# Side-chain replacements in an antibody Fv against 6-carboxy-5,6,7,8-tetrahydropterin synthase

Target, 6-carboxy-5,6,7,8-tetrahydropterin synthase from Pseudomonadota: MLLYAETTIEVSHRVLSPVAEREQIHGHSYWIRIYVLTDADNPVPVEKLKKDLETVSKTIDHTHLNDKIPDGTMESIATWFAKQFESTEYQVKKVSISRKSMGIGVDYVLD

Starting antibody Fv: VH: EVQLVESGGGLVQPGGSLRLSCAASGFDTVLILFSWVRQAPGKGLEWVASIPFKSGLTDYADSVKGRFTISADTSKNTAYLQMNSLRAEDTAVYYCARFHILKPDKNLWGQGTLVTVSS VL: DIQMTQSPSSLSASVGDRVTITCRASQDLYYDLAWYQQKPGKAPKLLIYSASKLQSGVPSRFSGSGSGTDFTLTISSLQPEDFATYYCQQYDFPELTFGQGTKVEIK

The two are predicted to dock like this:
């Protein structure tokens, strides 16, 4: 079974405008959800997972995203979060990144 | 191998200032937390301050708030502790430590630098 | 603020003895607790992380148990090199808190 925790980040990033051919600074709110394996015999504490996700998120929250995730796409944000949890006690199965105000998102499913 | 080297300790009068440095020789810069931990002569370990290396979101023990400032220079792989308005009770060996926020087995400690606050 | 209460503050033991040190937290840590060994003039050395997991290179005579608020470090058969001070530490980053330490002395 999967346990998840969710948080939000407020970030900005630079993109080249295809129309204007120059850098633009865009701000976005992203919803971040991480899914981990859990079971009844050895349950993952949900409050600890939430806290760890928030701690990781604080390293990029209110920042220029390109400094940490150069291309700034939802796909790159998802892989970045998954990478931060590699070789931890969590078995991450999915990371979801969304811009819920626009109804769009990415699900990164791990084996 | 990654090693932590502290410097900047010494003798200072009460009310004086010192700046400690903690240099690392290569390390993973993602989710790394630098901390200063001190130990007064014959006493236990006391956390002083922490800085997440990439985010700059700092935290301090109550005993040093307003007097000490932790900072980092990512281009030099170095953390700093600026200590102002020093008091006799700040006399201690100051250790630099590096922690990984999500991997608790991945930490490193320096050998310590002595700070003595005395007339 | 999380307070860590460690006991005993000191103990005397002989080589071969079983030694038990306890640590109590003022709030639920789940398993976010580490045990350190410190010898005079040296930096602390990590022994146990996540309450019960043995750090690489640490002898198997060291073990940790507990979760939540009550934790125990056990040395199953004390060796001459184990005479040192032991600290528990909670790691609710960025804040850290150490127990006050337990000095293990030769009897």
């Amino acid at each position: 079974m999967l346990l998840y925790a969710e948080t939000t980040i407020e970030v900005s990033h630079r993109v080249l405008s295809p129309v204007a051919e120059r850098e633009q600074i865009h701000g976005h709110s992203y919803w971040i959800r991480i899914y981990v394996l859990t079971d009844a015999d050895n349950p993952v504490p949900v409050e600890k997972l939430k806290k760890d996700l928030e701690t990781v998120s604080k390293t990029i929250d209110h920042t220029h995203l390109n400094d940490k995730i150069p291309d700034g796409t939802m796909e790159s944000i998802a892989t970045w979060f998954a990478k931060q949890f590699e070789s931890t006690e969590y078995q991450v199965k999915k990371v979801s990144i969304s811009r819920k105000s626009m109804g769009i998102g990415v699900d990164y499913v791990l084996d | 191998e990654v090693q932590l080297v502290e410097s900047g300790g010494g003798l200072v009068q009460p009310g004086g200032s010192l700046r400690l440095s903690c240099a690392a020789s290569g390390f993973d810069t993602v989710l790394i937390l630098f901390s200063w931990v001190r130990q007064a002569p014959g006493k236990g370990l006391e956390w002083v301050a922490s800085i997440p290396f990439k985010s700059g979101l700092t935290d301090y023990a109550d005993s040093v708030k307003g007097r000490f400032t932790i900072s980092a220079d990512t281009s030099k792989n170095t953390a700093y502790l600026q200590m102002n308005s020093l008091r006799a009770e700040d006399t201690a060996v100051y250790y630099c430590a590096r922690f990984h926020i999500l991997k608790p087995d991945k930490n490193l400690w320096g050998q310590g630098t002595l700070v003595t606050v005395s007339s | 603020d999380i307070q860590m209460t460690q006991s005993p503050s000191s103990l005397s033991a002989s080589v071969g003895d079983r030694v038990t040190i306890t640590c109590r937290a003022s709030q639920d840590l789940y398993y976010d607790l580490a045990w350190y060994q410190q010898k005079p003039g040296k930096a602390p050395k990590l022994l146990i992380y996540s309450a019960s997991k043995l750090q690489s290179g640490v002898p198997s005579r060291f073990s940790g148990s507990g979760s939540g608020t009550d934790f125990t470090l056990t040395i199953s058969s004390l060796q001459p090199e184990d005479f040192a001070t032991y600290y528990c530490q909670q790691y609710d980053f960025p804040e850290l808190t150490f127990g006050q330490g337990t000095k293990v002395e030769i009897k």

The site comprised a helical stretch from E47 to T59, the helical residues K68, W80, Q84 and F85, and loop residues P45 and E86 to E89. At the start, VH L31 lay against target V56, T59 and Q84, and VH L102 against D52, V56, F85 and T88. VL supplied salt bridges to K48, K51 and E89.

All structures and binding effects described here were computed, and none was measured in an experiment. Numbering is sequential along each chain, with no antibody numbering scheme. Binder residues carry the label VH or VL, and unlabelled residues belong to the target.

## Design 1

The replacements L to T at position 31 and L to Q at position 102, both in VH, were predicted to diminish binding greatly relative to the starting design. The leucines, in CDR-H1 and CDR-H3, had both touched V56, and the variant had no reliable pose. Polar side chains probably suited this hydrophobic patch poorly, though either could have been responsible.

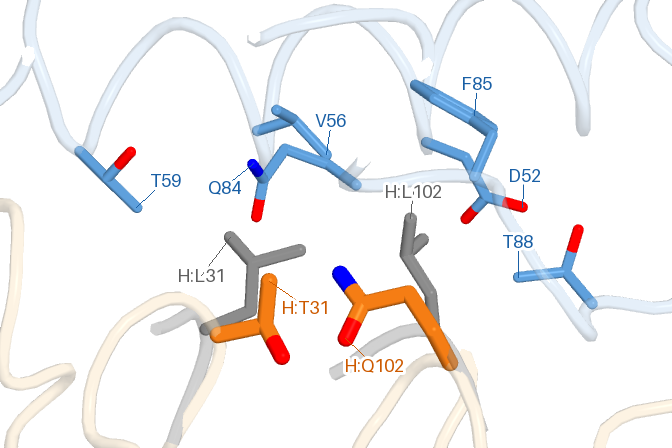
VH L to T at position 31 and L to Q at position 102, overlaid on the earlier pose near V56, T59 and F85, with old side chains gray, new ones orange and target residues blue. Dashes in these pictures mark polar contacts in a single prediction; some don't hold up in repeat predictions, and the text doesn't count them.

## Design 2

Combining L to W at VH position 31 with Y to D at VL position 30 and D to L at VL position 92 gave a much poorer predicted binder. The model could not place it with confidence. Tryptophan may have crowded V56 and T59, but the design also gave up the tyrosine that met P45 and E47 and the aspartate that paired with K51.

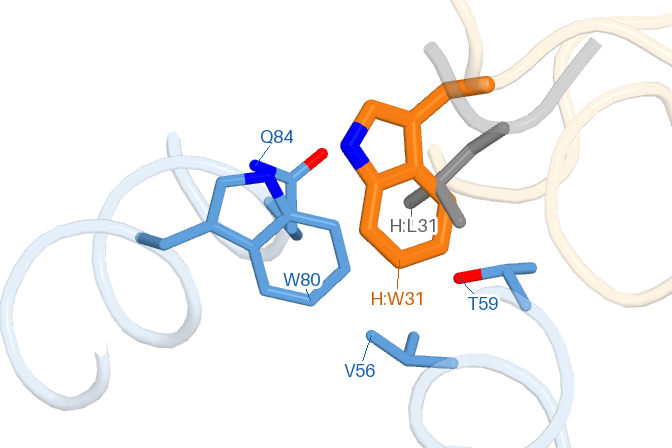
VH L to W at position 31, overlaid on the earlier pose beside V56, T59, W80 and Q84.

## Design 3

With I to P at VH position 101 and Y to A at VL position 31, predicted binding was essentially unchanged. Proline kept the contact with T55, while alanine lost the tyrosine's packing against P45 and K48 and its hydrogen bond to E89. The pose shifted, and new contacts, including a hydrogen bond from VH H100 to Q84, may have compensated. The starting design was retained.

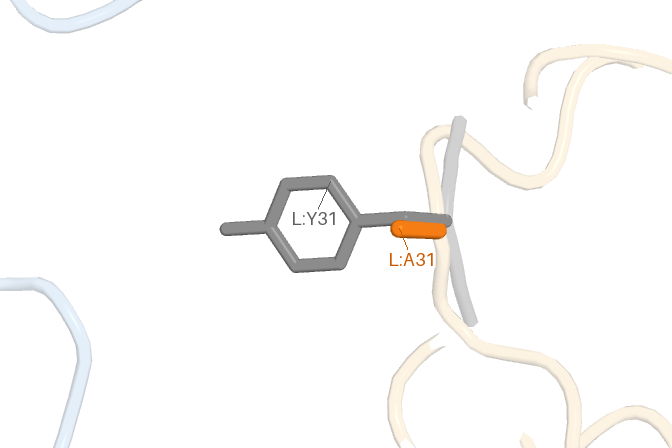
VL Y to A at position 31, with the old binder overlaid on the new pose and no target residue near enough to draw.

## Design 4

For L to P at VH position 31, L to M at VH position 102 and K to R at VL position 53, the predicted effect was strongly negative. No dependable pose emerged. Arginine could in principle have preserved the salt bridge to E89, so suspicion fell on the loss of the leucines around V56. Proline may also have distorted CDR-H1.

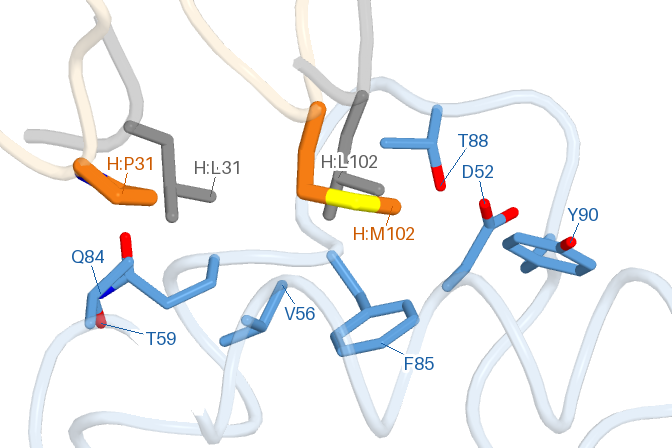
VH L to P at position 31 and L to M at position 102, with D52, V56, T59 and F85.

## Design 5

The replacements S to T at VH position 55 and Y to N at VL position 31 were computed to be about neutral and were not kept. Threonine brushed T59 and K68, where serine had made no steady contact. Asparagine only grazed K48, giving up P45 and E89. As in design 3, the tyrosine appeared dispensable.

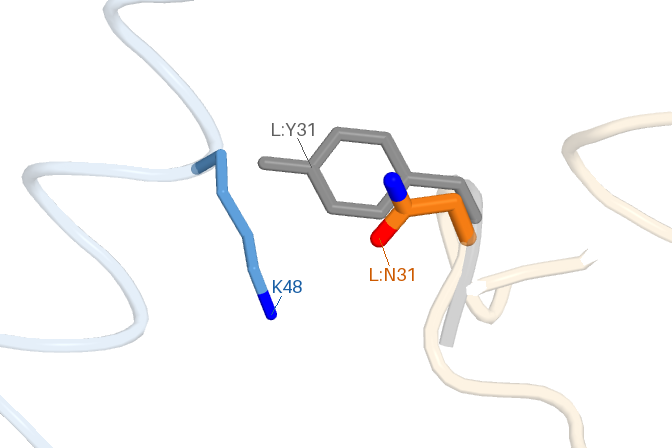
VL Y to N at position 31 beside K48, with the old binder overlaid on the new pose.

## Design 6

Three VH replacements, T to S at position 29, L to I at position 57 and I to L at position 101, were predicted to boost binding. VH L101 rested on T55, as isoleucine had. Position 29 remained without steady contact, position 57 lost a faint touch on K58, and VL Y30 lost its hydrogen bond to E47. These contacts did not explain the gain. All three replacements were carried forward in the best design so far.

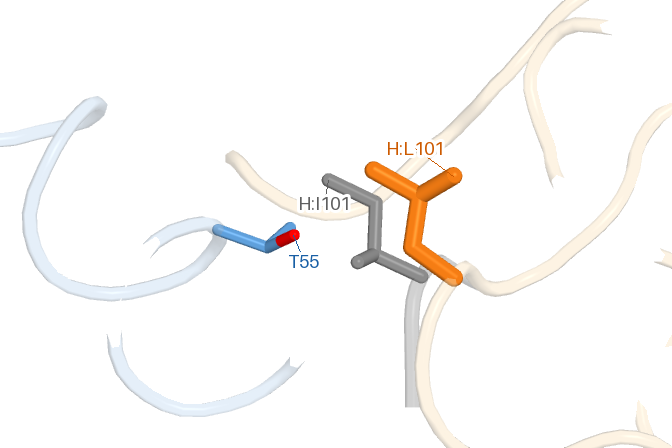
VH I to L at position 101 beside T55.

## Design 7

In VH, V to F at position 30, L to M at position 102 and P to Q at position 104 together made predicted binding much weaker. Phenylalanine added W80 to valine's contact with K68, methionine kept leucine's partners and reached T88, and position 104 stayed clear of the target. VL S50 lost its hydrogen bond to E89. Methionine's flexibility or the loss of proline's rigidity may have loosened CDR-H3, although the contacts alone did not account for so large a drop.

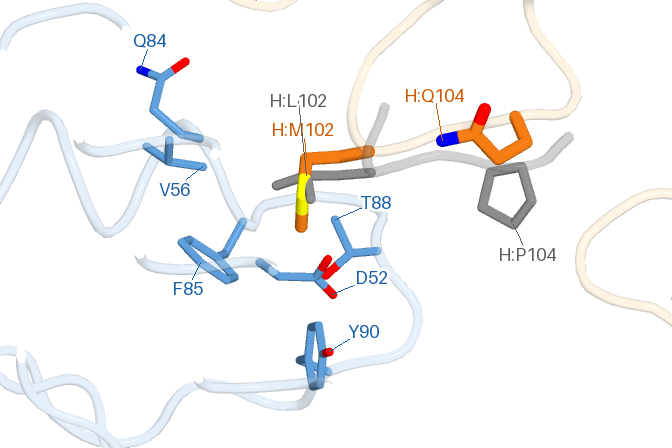
VH L to M at position 102 and P to Q at position 104, with D52, V56, F85 and T88.

## Design 8

The predicted effect of P to L at position 52 and K to Q at position 54, both in CDR-H2 of VH, was negligible. Glutamine gained a contact with K68, while leucine, like proline, made no steady contact. VL D32 gained a salt bridge to K51, but other VL contacts with P45 and E89 disappeared. Gains and losses apparently balanced, and design 6 remained the best design so far.

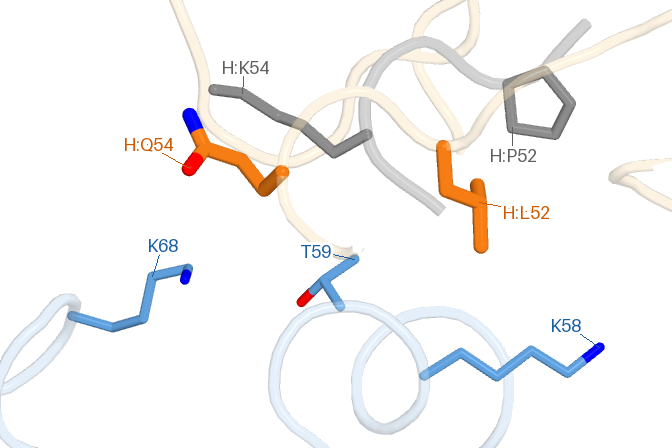
VH P to L at position 52 and K to Q at position 54, with K58, T59 and K68.

## Design 9

Pairing V to F at VH position 30 with P to L at VL position 94 gave a better predicted binder. Valine had reached only K68, whereas phenylalanine met T59, I60, K68 and W80 in a shifted pose. The ring plausibly covered hydrophobic surface beyond valine's reach, which suggested that the loss in design 7 came from its other replacements. VL position 94 had no steady contact before or after, but an indirect effect on CDR-L3 remained possible. Both replacements entered the best design so far.

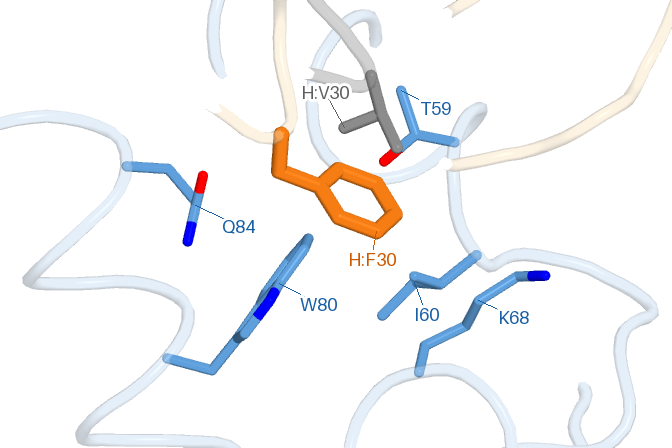
VH V to F at position 30, with T59, I60, K68 and W80.

## Design 10

The combination of F to M at VH position 30, L to V at VH position 102 and F to Q at VL position 93 was computed to be highly unfavorable. Its placement on the target was uncertain. It removed the ring beside W80, shortened the side chain on V56 and F85, and removed the ring that now lay against K58 and T59. The lost hydrophobic packing was a likely cause.

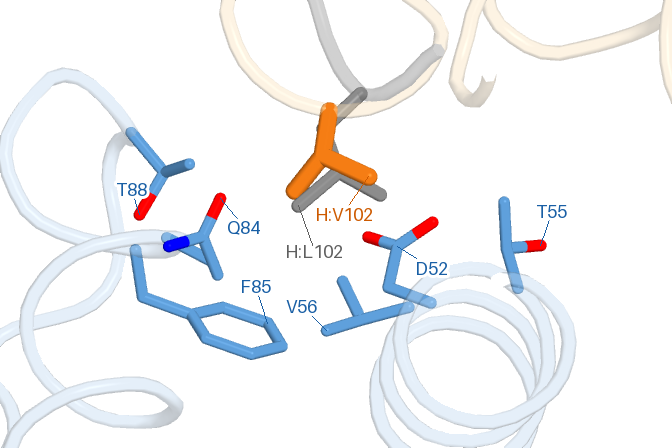
VH L to V at position 102, with D52, T55, V56 and F85.

## Design 11

Predicted binding was far weaker with L to M at VH position 31, L to Y at VH position 101 and D to I at VL position 32. Again there was no trustworthy pose. VL D32 had formed salt bridges with K48 and K51, which isoleucine could not do. Methionine may also have fitted V56 less well, and tyrosine may have been too bulky where leucine had skimmed T55 and T59.

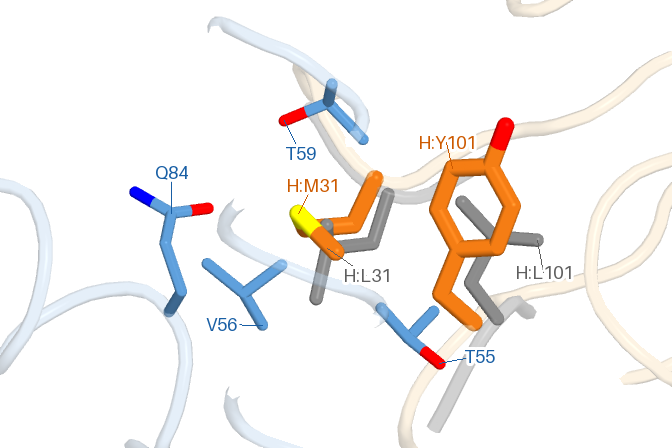
VH L to M at position 31 and L to Y at position 101, with T55, V56, T59 and Q84.

## Design 12

The replacements K to T at VH position 103 and F to E at VL position 93 were predicted to diminish binding sharply. Threonine touched S87 and T88 but lacked lysine's hydrogen bond to the S87 backbone. Glutamate lost the ring's contacts with K58 and T59 and formed no salt bridge to K58. VH S55 also lost hydrogen bonds to T59 and K68, suggesting that the disturbance spread across the interface.

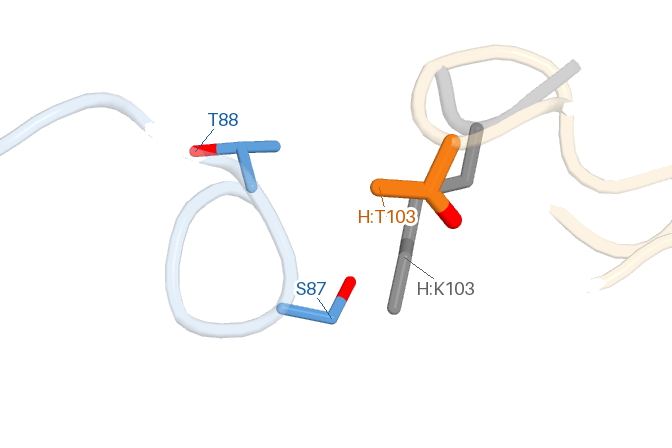
VH K to T at position 103 beside S87 and T88.

## Design 13

In VL, Y to W at position 30 and F to L at position 93 produced a far poorer predicted binder. The tyrosine had lain against P45 and K48 and the phenylalanine against K58 and T59, but the variant could not be positioned reliably. Both new residues were hydrophobic, so a mismatch of shape was a reasonable inference.

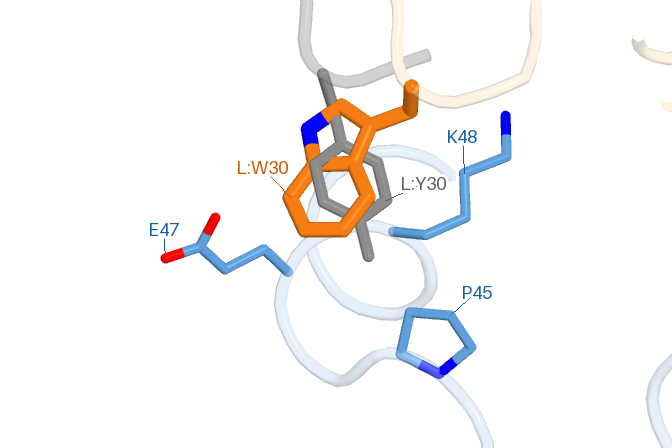
VL Y to W at position 30, with P45, E47 and K48.

## Design 14

With F to Y at VH position 30, L to Q at VH position 31 and Y to A at VL position 30, the predicted effect was large and negative. Tyrosine kept K68 and W80 but lost T59 and I60. Glutamine kept V56 but lost Q84, and alanine reached neither P45 nor K48. VL D92 regained its salt bridge to K51, apparently too little to offset the reduced packing.

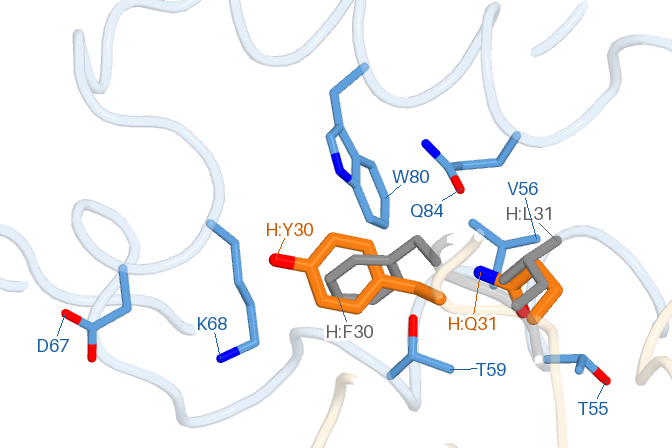
VH F to Y at position 30 and L to Q at position 31, with V56, T59, K68, W80 and Q84.

## Design 15

Making S to L at VH position 55 and D to T at VL position 92 was computed to be very unfavorable. Leucine lay against K58 and T59, but serine's hydrogen bond to the T59 backbone and its own backbone bond to K68 were gone. VH F30 also lost T59, I60 and W80, perhaps displaced by the larger residue. Threonine gained a backbone hydrogen bond to K51, where aspartate had lacked steady contact in this pose, but it removed a negative charge near that lysine.

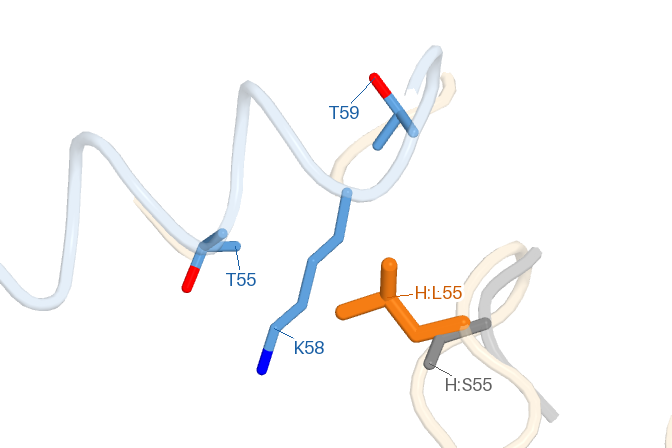
VH S to L at position 55, with T55, K58 and T59 and the old binder overlaid on the new pose.

## Design 16

Predicted binding was stronger with P to L at VH position 52 and Y to D at VL position 31. Neither old residue had a steady contact in design 9. Leucine now rested on T59, aspartate formed a salt bridge with K48, and VL D92 paired with K51, although VH F30 lost T59 and I60. The same leucine had been part of the neutral design 8, which pointed toward the added charge, but the background differed and neither replacement was tested alone. This became the best design so far.

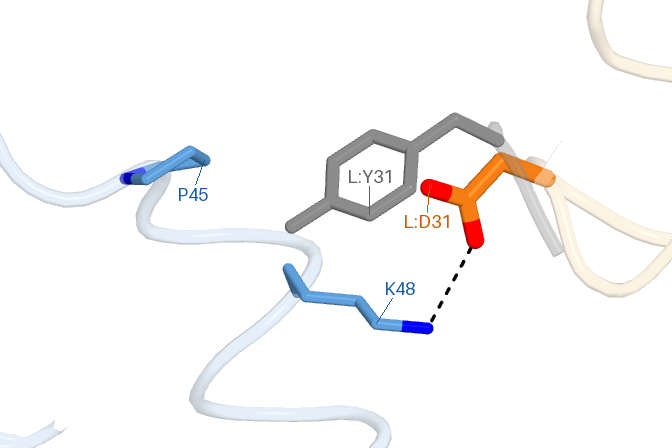
VL Y to D at position 31, with P45 and K48.

## Design 17

Introducing F to L at both VH position 30 and VL position 93 was predicted to diminish binding substantially. The leucines kept the same partners, K68 and W80 for VH and K58 for VL, so contacts alone did not explain the loss. Flat aromatic rings may have covered the tryptophan and the lysines' hydrocarbon stems more fully.

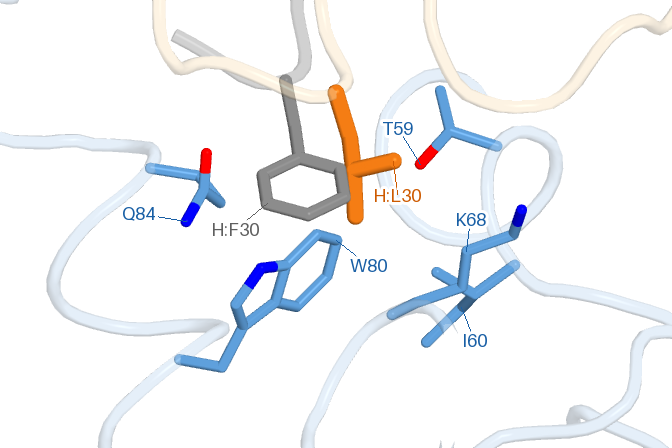
VH F to L at position 30, with T59, I60, K68 and W80.

## Design 18

The VH replacements L to F at position 31 and L to I at position 102 gave a much poorer predicted binder. Phenylalanine added T59 to the contacts with V56 and Q84. Isoleucine kept V56 and T88 and gained T55, but lost D52 and F85. Branching closer to the backbone may have kept it from reaching F85, or the ring may have crowded the shared patch.

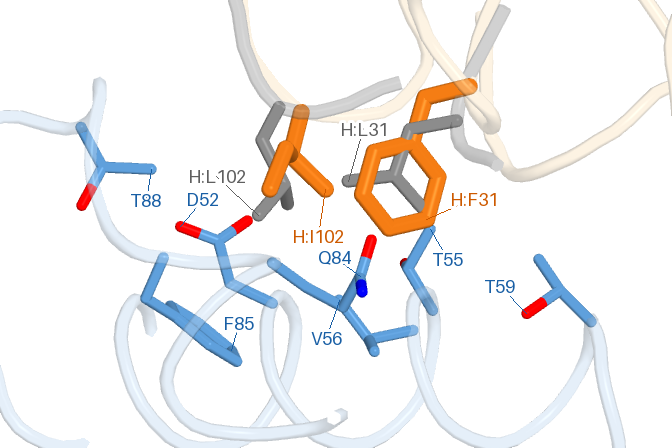
VH L to F at position 31 and L to I at position 102, with D52, T55, V56, Q84 and F85.

## What the target wants from a binder

Design 16 was the best overall, with a confidently modelled interface and far stronger predicted binding than the start. It carried VH S29, F30, L52, I57 and L101, and VL D31 and L94.

Final sequence: VH: EVQLVESGGGLVQPGGSLRLSCAASGFDSFLILFSWVRQAPGKGLEWVASILFKSGITDYADSVKGRFTISADTSKNTAYLQMNSLRAEDTAVYYCARFHLLKPDKNLWGQGTLVTVSS VL: DIQMTQSPSSLSASVGDRVTITCRASQDLYDDLAWYQQKPGKAPKLLIYSASKLQSGVPSRFSGSGSGTDFTLTISSLQPEDFATYYCQQYDFLELTFGQGTKVEIK

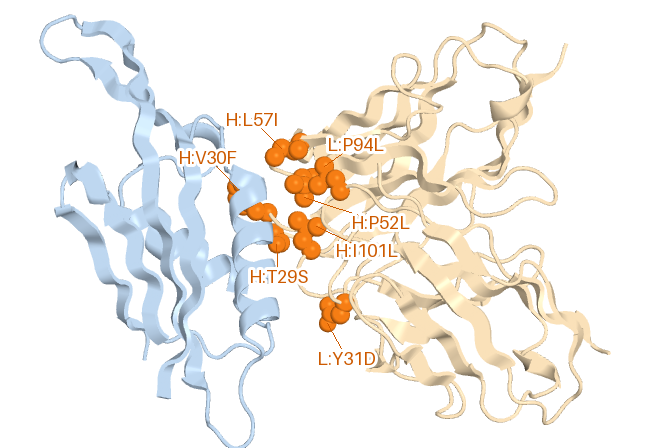
The whole final complex, with the target pale blue, the binder pale orange and side chains that differ from the start as orange spheres.

Because replacements always came in groups, preferences at single positions were inferences. The predictions favored leucine at VH positions 31 and 102, covering V56 and its neighbors Q84 and F85. Every design that replaced either was computed to be far worse, even with another hydrophobic residue. They also favored phenylalanine at VH position 30, against K68 and W80, and at VL position 93, against K58. VH L52, I57 and L101 added aliphatic packing on T59 and T55.

Around K48 and K51, the predictions favored negative charge, supplied by VL D31, D32 and D92, with VL Y30 packed alongside. VL position 31 was tolerant, since designs with alanine or asparagine there were about neutral.

The changes to avoid, by these predictions, were reshaping the leucine pair on V56, replacing the aromatic residues at VH position 30 and VL positions 30 and 93, and removing the acids facing the lysines. With less evidence, the predictions also favored keeping VH position 55 small and retaining VH K103 beside S87.